Student: A phenylalanine on a strand of the target, NrfJ, lies against the first helix of a 74-residue minibinder.

The target sequence is: MASTAVAAPQTNAADTAKPAVVLPAGHVPITAAPAAIQLTRKGKVLDVVDSPAYTYLQVTGDKAPVWLAAYKTDIAKGTVINYSDGVAMSNFHSKSLNRTFDTLIFVDRIEAEKK

The starting binder is: QLSKEERKRQGLKFLIFIIQVMFPKMKAAGKPNFLEELEKRIKIAIKDFAEDDKKDYFMKVAKEVIRELAEANQ

Predicted structure:
Amino acid sequence: MASTAVAAPQTNAADTAKPAVVLPAGHVPITAAPAAIQLTRKGKVLDVVDSPAYTYLQVTGDKAPVWLAAYKTDIAKGTVINYSDGVAMSNFHSKSLNRTFDTLIFVDRIEAEKK
Amino acid sequence: QLSKEERKRQGLKFLIFIIQVMFPKMKAAGKPNFLEELEKRIKIAIKDFAEDDKKDYFMKVAKEVIRELAEANQ
Repeated sequence: MASTAVAAPQTNAADTAKPAVVLPAGHVPITAAPAAIQLTRKGKVLDVVDSPAYTYLQVTGDKAPVWLAAYKTDIAKGTVINYSDGVAMSNFHSKSLNRTFDTLIFVDRIEAEKK
Repeated sequence: QLSKEERKRQGLKFLIFIIQVMFPKMKAAGKPNFLEELEKRIKIAIKDFAEDDKKDYFMKVAKEVIRELAEANQ
């Protein structure tokens, strides 16, 4: 009796048919979204810049305004928001805006403060 | 300024993060073709932020991440 029908994905020999892209070291593990999204930050929206990929928001910060990006956001200038931590980018260049942000934070959740 | 290797690593980390953010939001919106829409959205993002010689590589990674998330969230 042979152990036949070994699943091809279990053998990571050099001849894996259609190998998945090998993710480089230092990438974020696919299995981890943050266990809980906490809206630990607050700011007032000073500017809104739409783009094809994201909405960029400039918000008040502790010492100086900060730039955020978020997916599918329709928050208006002047709104006070609570927002999550995110991924900070250095020297982020947007081709569609032809603009480089010294620091840009992509956040996963923003909530407008209701009045 | 970031080195070329650091910029590639930052771009990859950013790509994986935005996919992980968008996937549950688009799934919750309830359209049966949300995976196709997510892929279109990520392609737009890659065209905007990625160096030209890395676009195909980033798109290949994006498709793999989306497939893995879809399998994990059947």

How do they meet?

Tutor: That residue is target Phe106. The binder's first helix covers it and target Val87 and Met89, while the second reaches the target loops around Tyr54 and Lys95. Every structure and outcome here is predicted, and none is measured.

Student: The first trial is P24N+R67H, at binder positions with no lasting target contact. If these edits were made, would binding suffer?

Tutor: No, predicted binding would improve, and this becomes the best design so far, the base for further edits. Neither new residue holds on to the target, but the binder shifts: its Phe17 gains target Asp108 and its Arg41 eases off target Tyr71. The contacts don't clearly explain the gain.

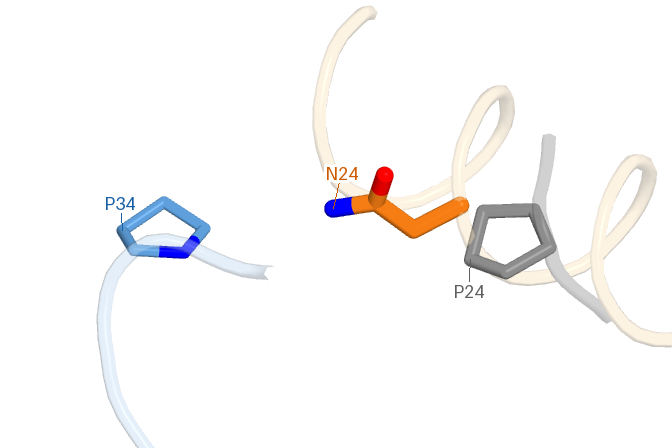
P24N near target Pro34, with the old side chain gray, the new one orange and the target blue. Each close-up shows one of several predicted models, with close polar atoms joined by dashes; the description keeps to bonds found in a majority of the models.

Student: Binder Phe14 nestles among target Tyr54, Met89, Phe92 and Phe106. Binder Val21 meets target Asp108, Lys25 meets target Tyr71, and Glu51 grazes target Lys95. Could F14A+V21A+K25R+E51Q weaken the interaction?

Tutor: Yes, it is predicted to weaken greatly. Ala14 keeps only Met89, Ala21 and Arg25 retain their partners, and Gln51 has none. Emptying the ring's hydrophobic pocket is a plausible cause, though that edit isn't isolated.

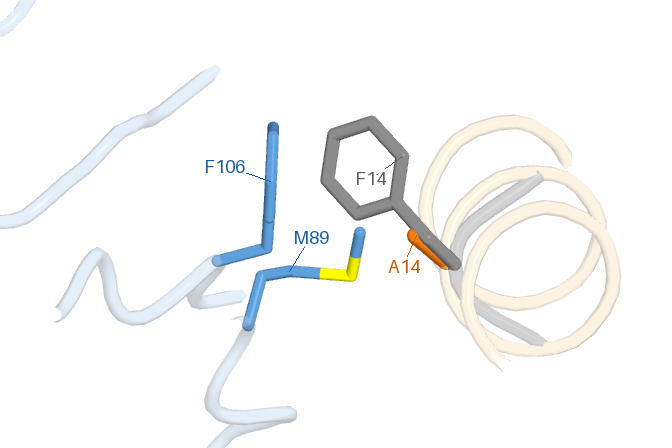
F14A with target Met89 and Phe106, the old binder overlaid on the new pose.

Student: Binder Asp48 hydrogen-bonds with target Ser94, Lys95 and Ser96. Ala45 rests on target Tyr54, Arg41 brushes target Tyr71, and Lys27 is free. Tell me if K27P+R41L+A45T+D48E compromises binding.

Tutor: Yes, modelled binding is compromised. Thr45 hydrogen-bonds to Tyr54, Leu41 meets target Ala53, and Pro27 grazes Tyr71. Glu48 bonds to the target's His93 backbone but gives up the serine hydrogen bonds, so the longer acid may fit this loop poorly.

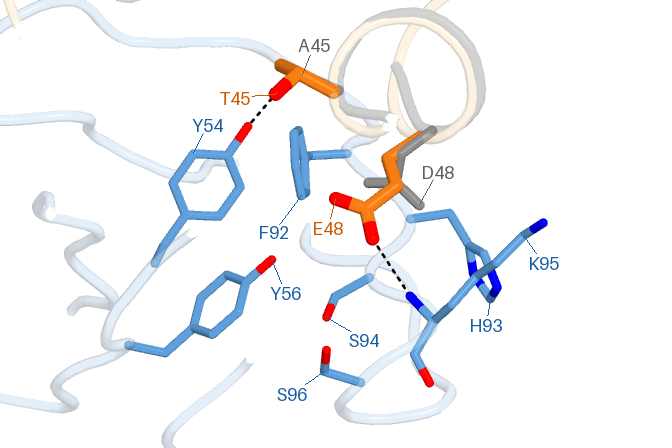
D48E and A45T with target Tyr54 and Phe92 through Ser96, the old binder overlaid on the new pose.

Student: Binder Lys25 lies against target Tyr71, which Met26 only skims. Lys47 grazes target Lys95, and Lys27 has no partner. Will the target be bound less tightly after K25Q+M26L+K27R+K47Y?

Tutor: No, more tightly in the prediction, and these edits are carried forward. In a shifted pose, Gln25 and Leu26 both press on Tyr71, and Gln25 hydrogen-bonds to the backbone of target Asp108. Arg27 and Tyr47 add little contact. Better enclosure of the target's ring may explain the group's gain.

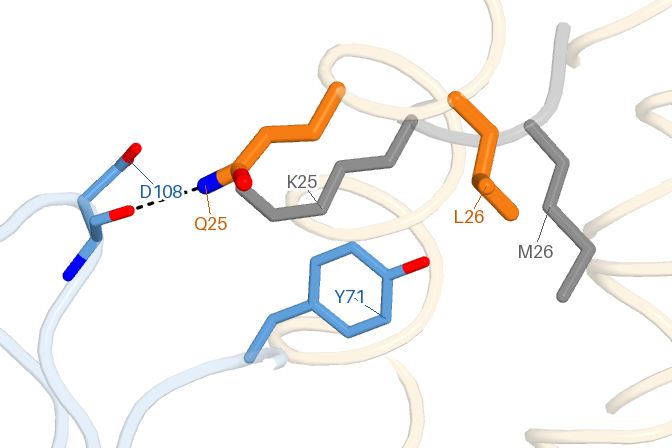
K25Q and M26L with target Tyr71 and Asp108.

Student: Binder Phe17 spreads over target Gly86, Val87, Phe106, Val107 and Asp108, while Arg9 has no stable contact. What happens to binding in the R9K+F17M variant?

Tutor: It is expected to fall sharply. Lys9 stays free, and Met17 reaches only Val87 and Phe106. A flexible chain probably can't cover these strands as a broad ring does.

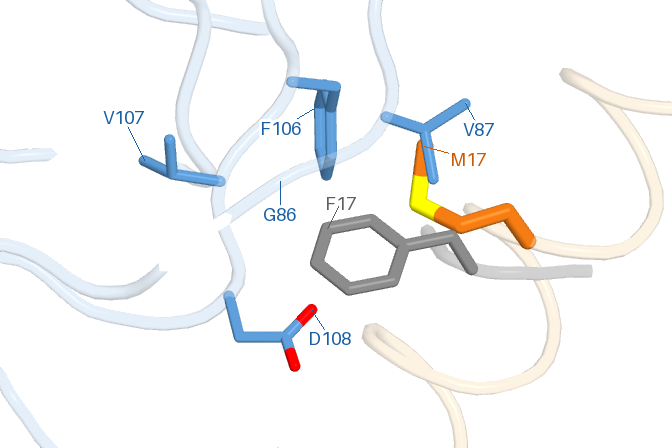
F17M with target Gly86, Val87 and Phe106 through Asp108.

Student: Binder Phe14 fills its pocket, Ile18 touches target Phe106, Gln20 skims target Pro29, and Glu68 meets target Val22. If F14L+I18M+Q20K+E68Q were made, would binding suffer?

Tutor: Yes, predicted binding would suffer. Leu14 loses target Tyr54, Met18 moves from Phe106 to Tyr54, and Lys20 and Gln68 make little or no contact. Leucine may underfill the pocket, but the other edits could contribute.

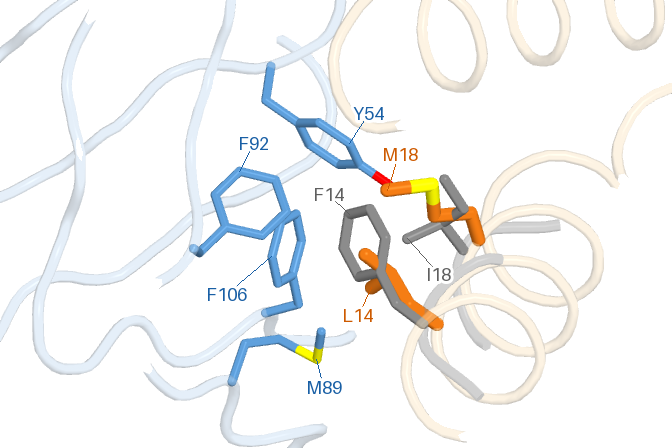
F14L and I18M with target Tyr54, Met89, Phe92 and Phe106.

Student: Binder Val21 sits against target Asp108, and Ala50's backbone bonds to target Lys95. Could V21A+A50F weaken the interaction?

Tutor: Yes, the computed loss is large. Both contacts survive, but the binder moves, detaching its Gln10 and Lys13 from the target's Val87 to Ser90 stretch. Either lost bulk at 21 or added bulk at 50 might unseat the first helix.

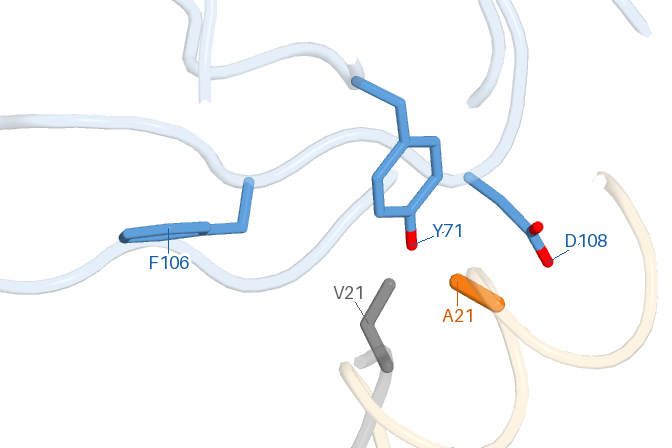
V21A with target Tyr71, Phe106 and Asp108.

Student: Binder Ile44 covers target Pro52 and Ala53, and Glu68 touches target Val22. Tell me if I44K+E68D compromises binding.

Tutor: Yes, severely, according to the prediction. Neither replacement keeps a stable contact. Charged lysine probably suits that small nonpolar patch poorly, although the shorter acid may also matter.

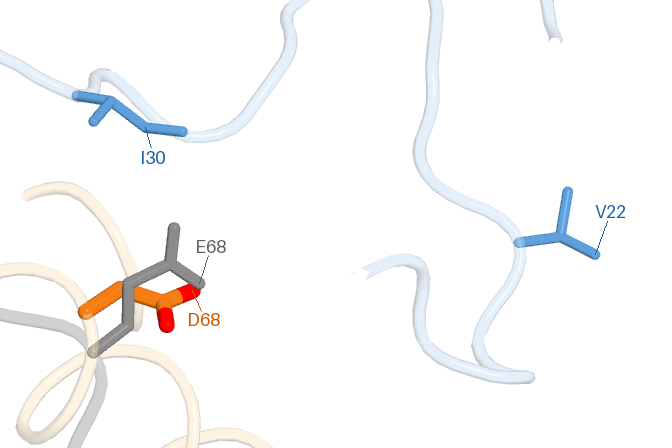
E68D with target Val22 and Ile30.

Student: Will the target be bound less tightly after E68F alone, replacing that glutamate beside target Val22?

Tutor: No, about equally tightly in the model, so the edit isn't kept. Phe68 meets target Ile30 instead, apparently an even trade.

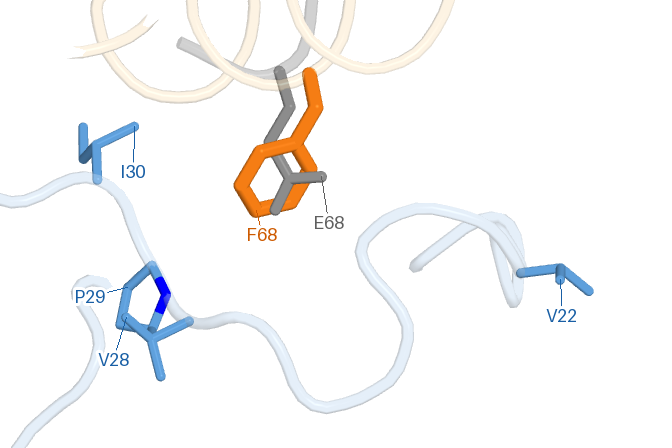
E68F with target Val22, Val28, Pro29 and Ile30.

Student: Binder Phe14 occupies its pocket, Leu26 touches target Tyr71, Ala45 skims target Ala53 and Tyr54, and Ala50 bonds to target Lys95. What happens to binding with F14Y+L26I+A45P+A50D?

Tutor: It is predicted to drop steeply, and no reliable pose emerges to show contacts. Proline could disrupt the second helix, or tyrosine could bury an unpaired hydroxyl, but both ideas are conjecture.

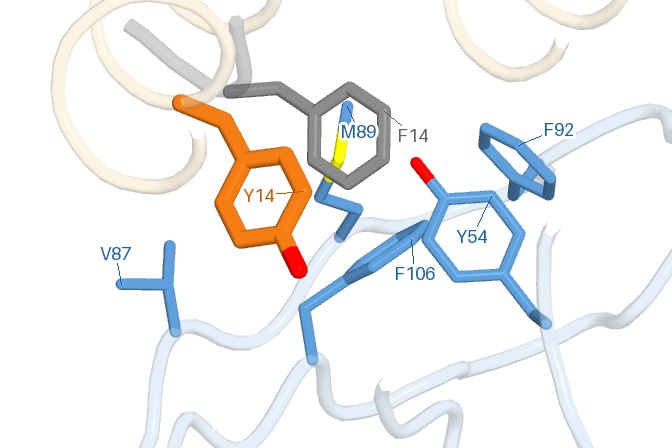
F14Y with target Tyr54, Val87, Met89, Phe92 and Phe106.

Student: Binder Arg41 hydrogen-bonds to the target's Pro52 backbone and to target Tyr71, also lying against that ring. If R41D were made, would binding suffer?

Tutor: No, predicted binding would actually improve, making this the best design so far. Asp41 gives up Pro52 but keeps the packing and hydrogen bond with Tyr71. The pose shifts, and target Lys72 now touches binder Leu26 and forms a salt bridge with binder Glu37. Swapping positive charge for negative probably makes this face more welcoming to that lysine.

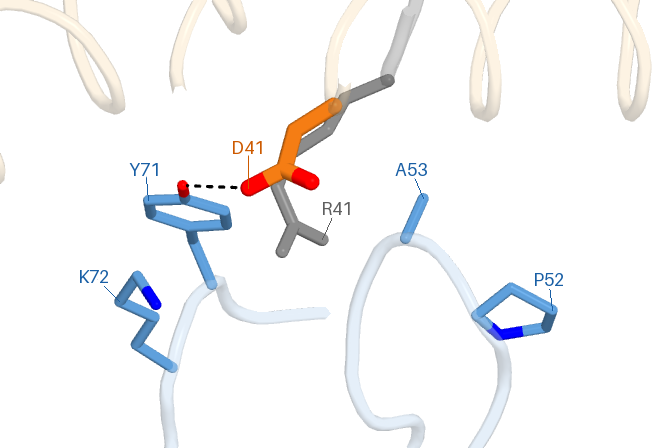
R41D with target Pro52, Ala53, Tyr71 and Lys72.

Student: Binder Ile18 leans on target Phe106. Could I18V weaken the interaction?

Tutor: Unlikely; it is predicted to stay similar, and isoleucine remains. Val18 still reaches Phe106, and binder Val21 joins it, perhaps making up for the lost carbon.

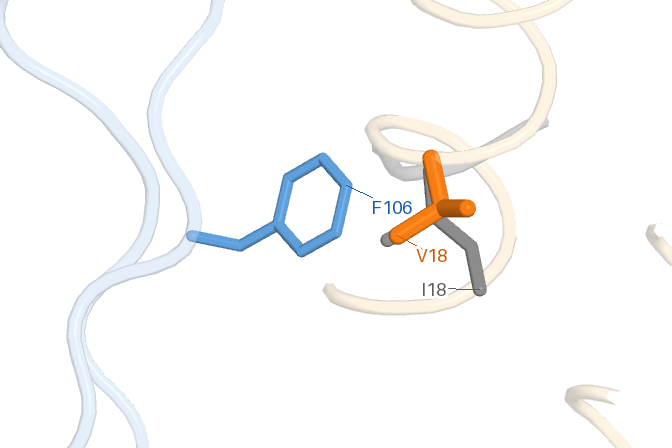
I18V with target Phe106.

Student: Tell me if I18M, at that same Phe106 contact, compromises binding.

Tutor: No, modelled binding is about unchanged, and the edit isn't adopted. Met18 spans target Tyr54 and Phe106, but the pose shifts and binder Gln25 leaves target Tyr71. Gains and losses may cancel.

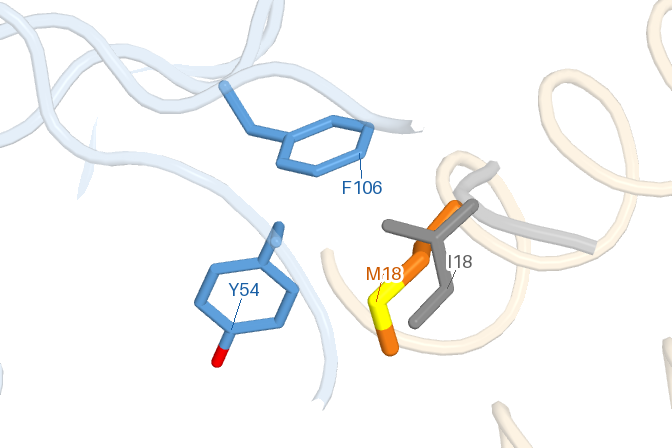
I18M with target Tyr54 and Phe106.

Student: Binder Ala45 only brushes target Ala53 and Tyr54. Will the target be bound less tightly after A45M?

Tutor: Yes, far less tightly in the prediction. Met45 presses on both and on target Tyr71, yet binder Ile18 loses target Phe106 and Gln25 loses Tyr71. The larger side chain seems to act as a wedge, making its own contacts at its neighbors' expense.

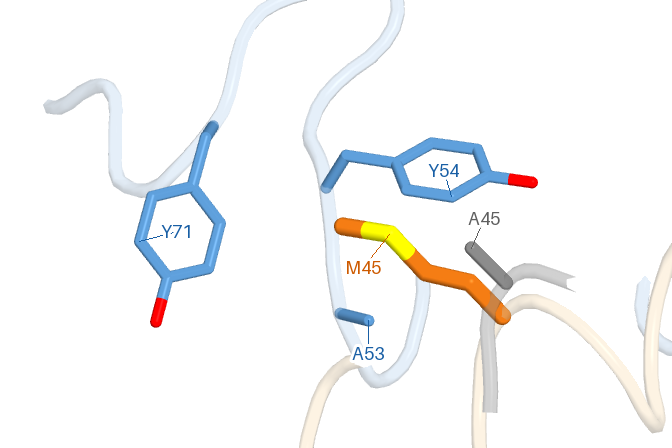
A45M with target Ala53, Tyr54 and Tyr71.

Student: Binder Arg9 and Val65 have no regular target partners. What happens to binding with R9H+V65K?

Tutor: It is expected to stay put, so neither edit is kept. The pose shifts, but both new residues remain unengaged, which may be why they matter little.

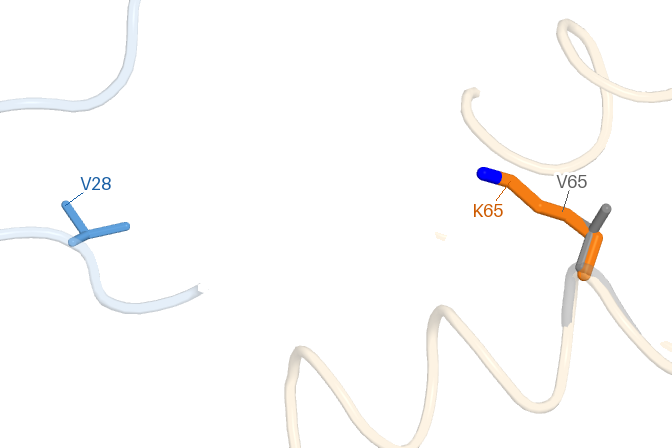
V65K with target Val28.

Student: Binder Glu64 also lacks a lasting contact. If E64N were made, would binding suffer?

Tutor: No, predicted binding would hold steady, and glutamate stays. Despite a shift in pose, Asn64 finds no partner either.

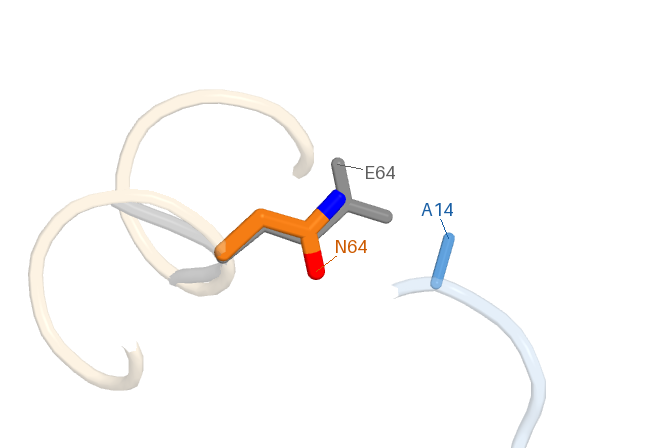
E64N with target Ala14, the old binder overlaid on the new pose.

Student: Could E64I, at the same unengaged position, weaken the interaction?

Tutor: Unlikely; computed binding stays similar, and the edit isn't retained. Ile64 reaches target Val21, and binder Leu12 meets target Pro24. This early stretch of the target may be too flexible to reward contact.

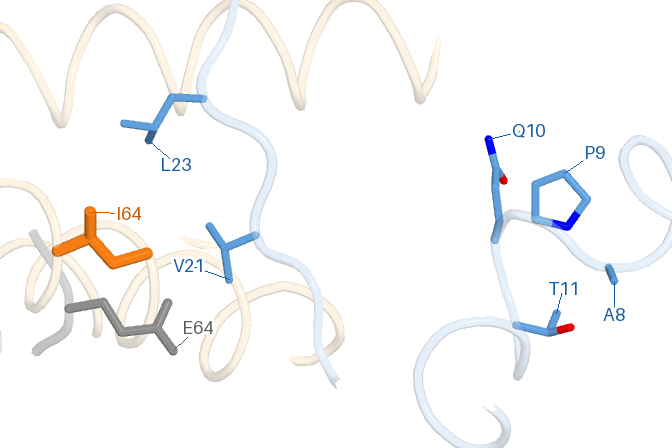
E64I with target Ala8 through Thr11, Val21 and Leu23.

Student: Which design is best overall?

Tutor: The one carrying P24N+K25Q+M26L+K27R+R41D+K47Y+R67H. It is predicted to bind far better than the start, with a confidently modelled interface.

Its sequence is: QLSKEERKRQGLKFLIFIIQVMFNQLRAAGKPNFLEELEKDIKIAIYDFAEDDKKDYFMKVAKEVIHELAEANQ

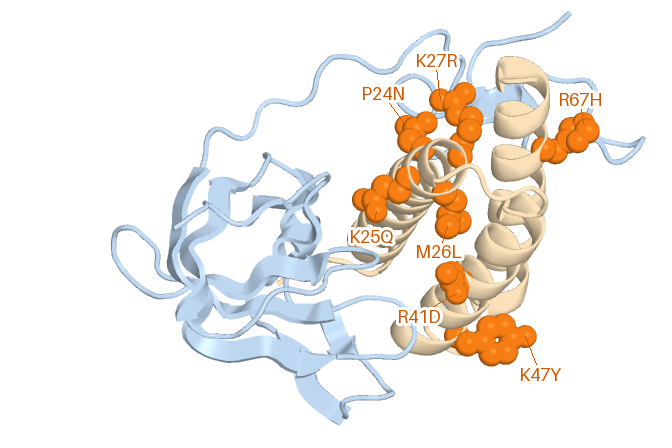
The final complex, with the target pale blue, the binder pale orange and side chains that differ from the start as orange spheres.

Student: What does this target want from a binder?

Tutor: The predictions favor phenylalanines at binder positions 14 and 17 over the hydrophobic surface around target Phe106, a nonpolar Ile44 against target Pro52 and Ala53, and a short Asp48 bonding to target Ser94 through Ser96. These preferences are inferred from combined edits, as is the value of Gln25 and Leu26 around target Tyr71.

Single edits favor aspartate over arginine at binder 41, near target Tyr71 and Lys72, and a small residue at 45. Binder 18 accepts isoleucine, valine or methionine, while hydrophobic replacements at 64 or 68 bring no clear gain. The predictions argue against bulk at 45 and, less directly, against removing either aromatic ring, shrinking binder Val21, charging 44 or lengthening 48.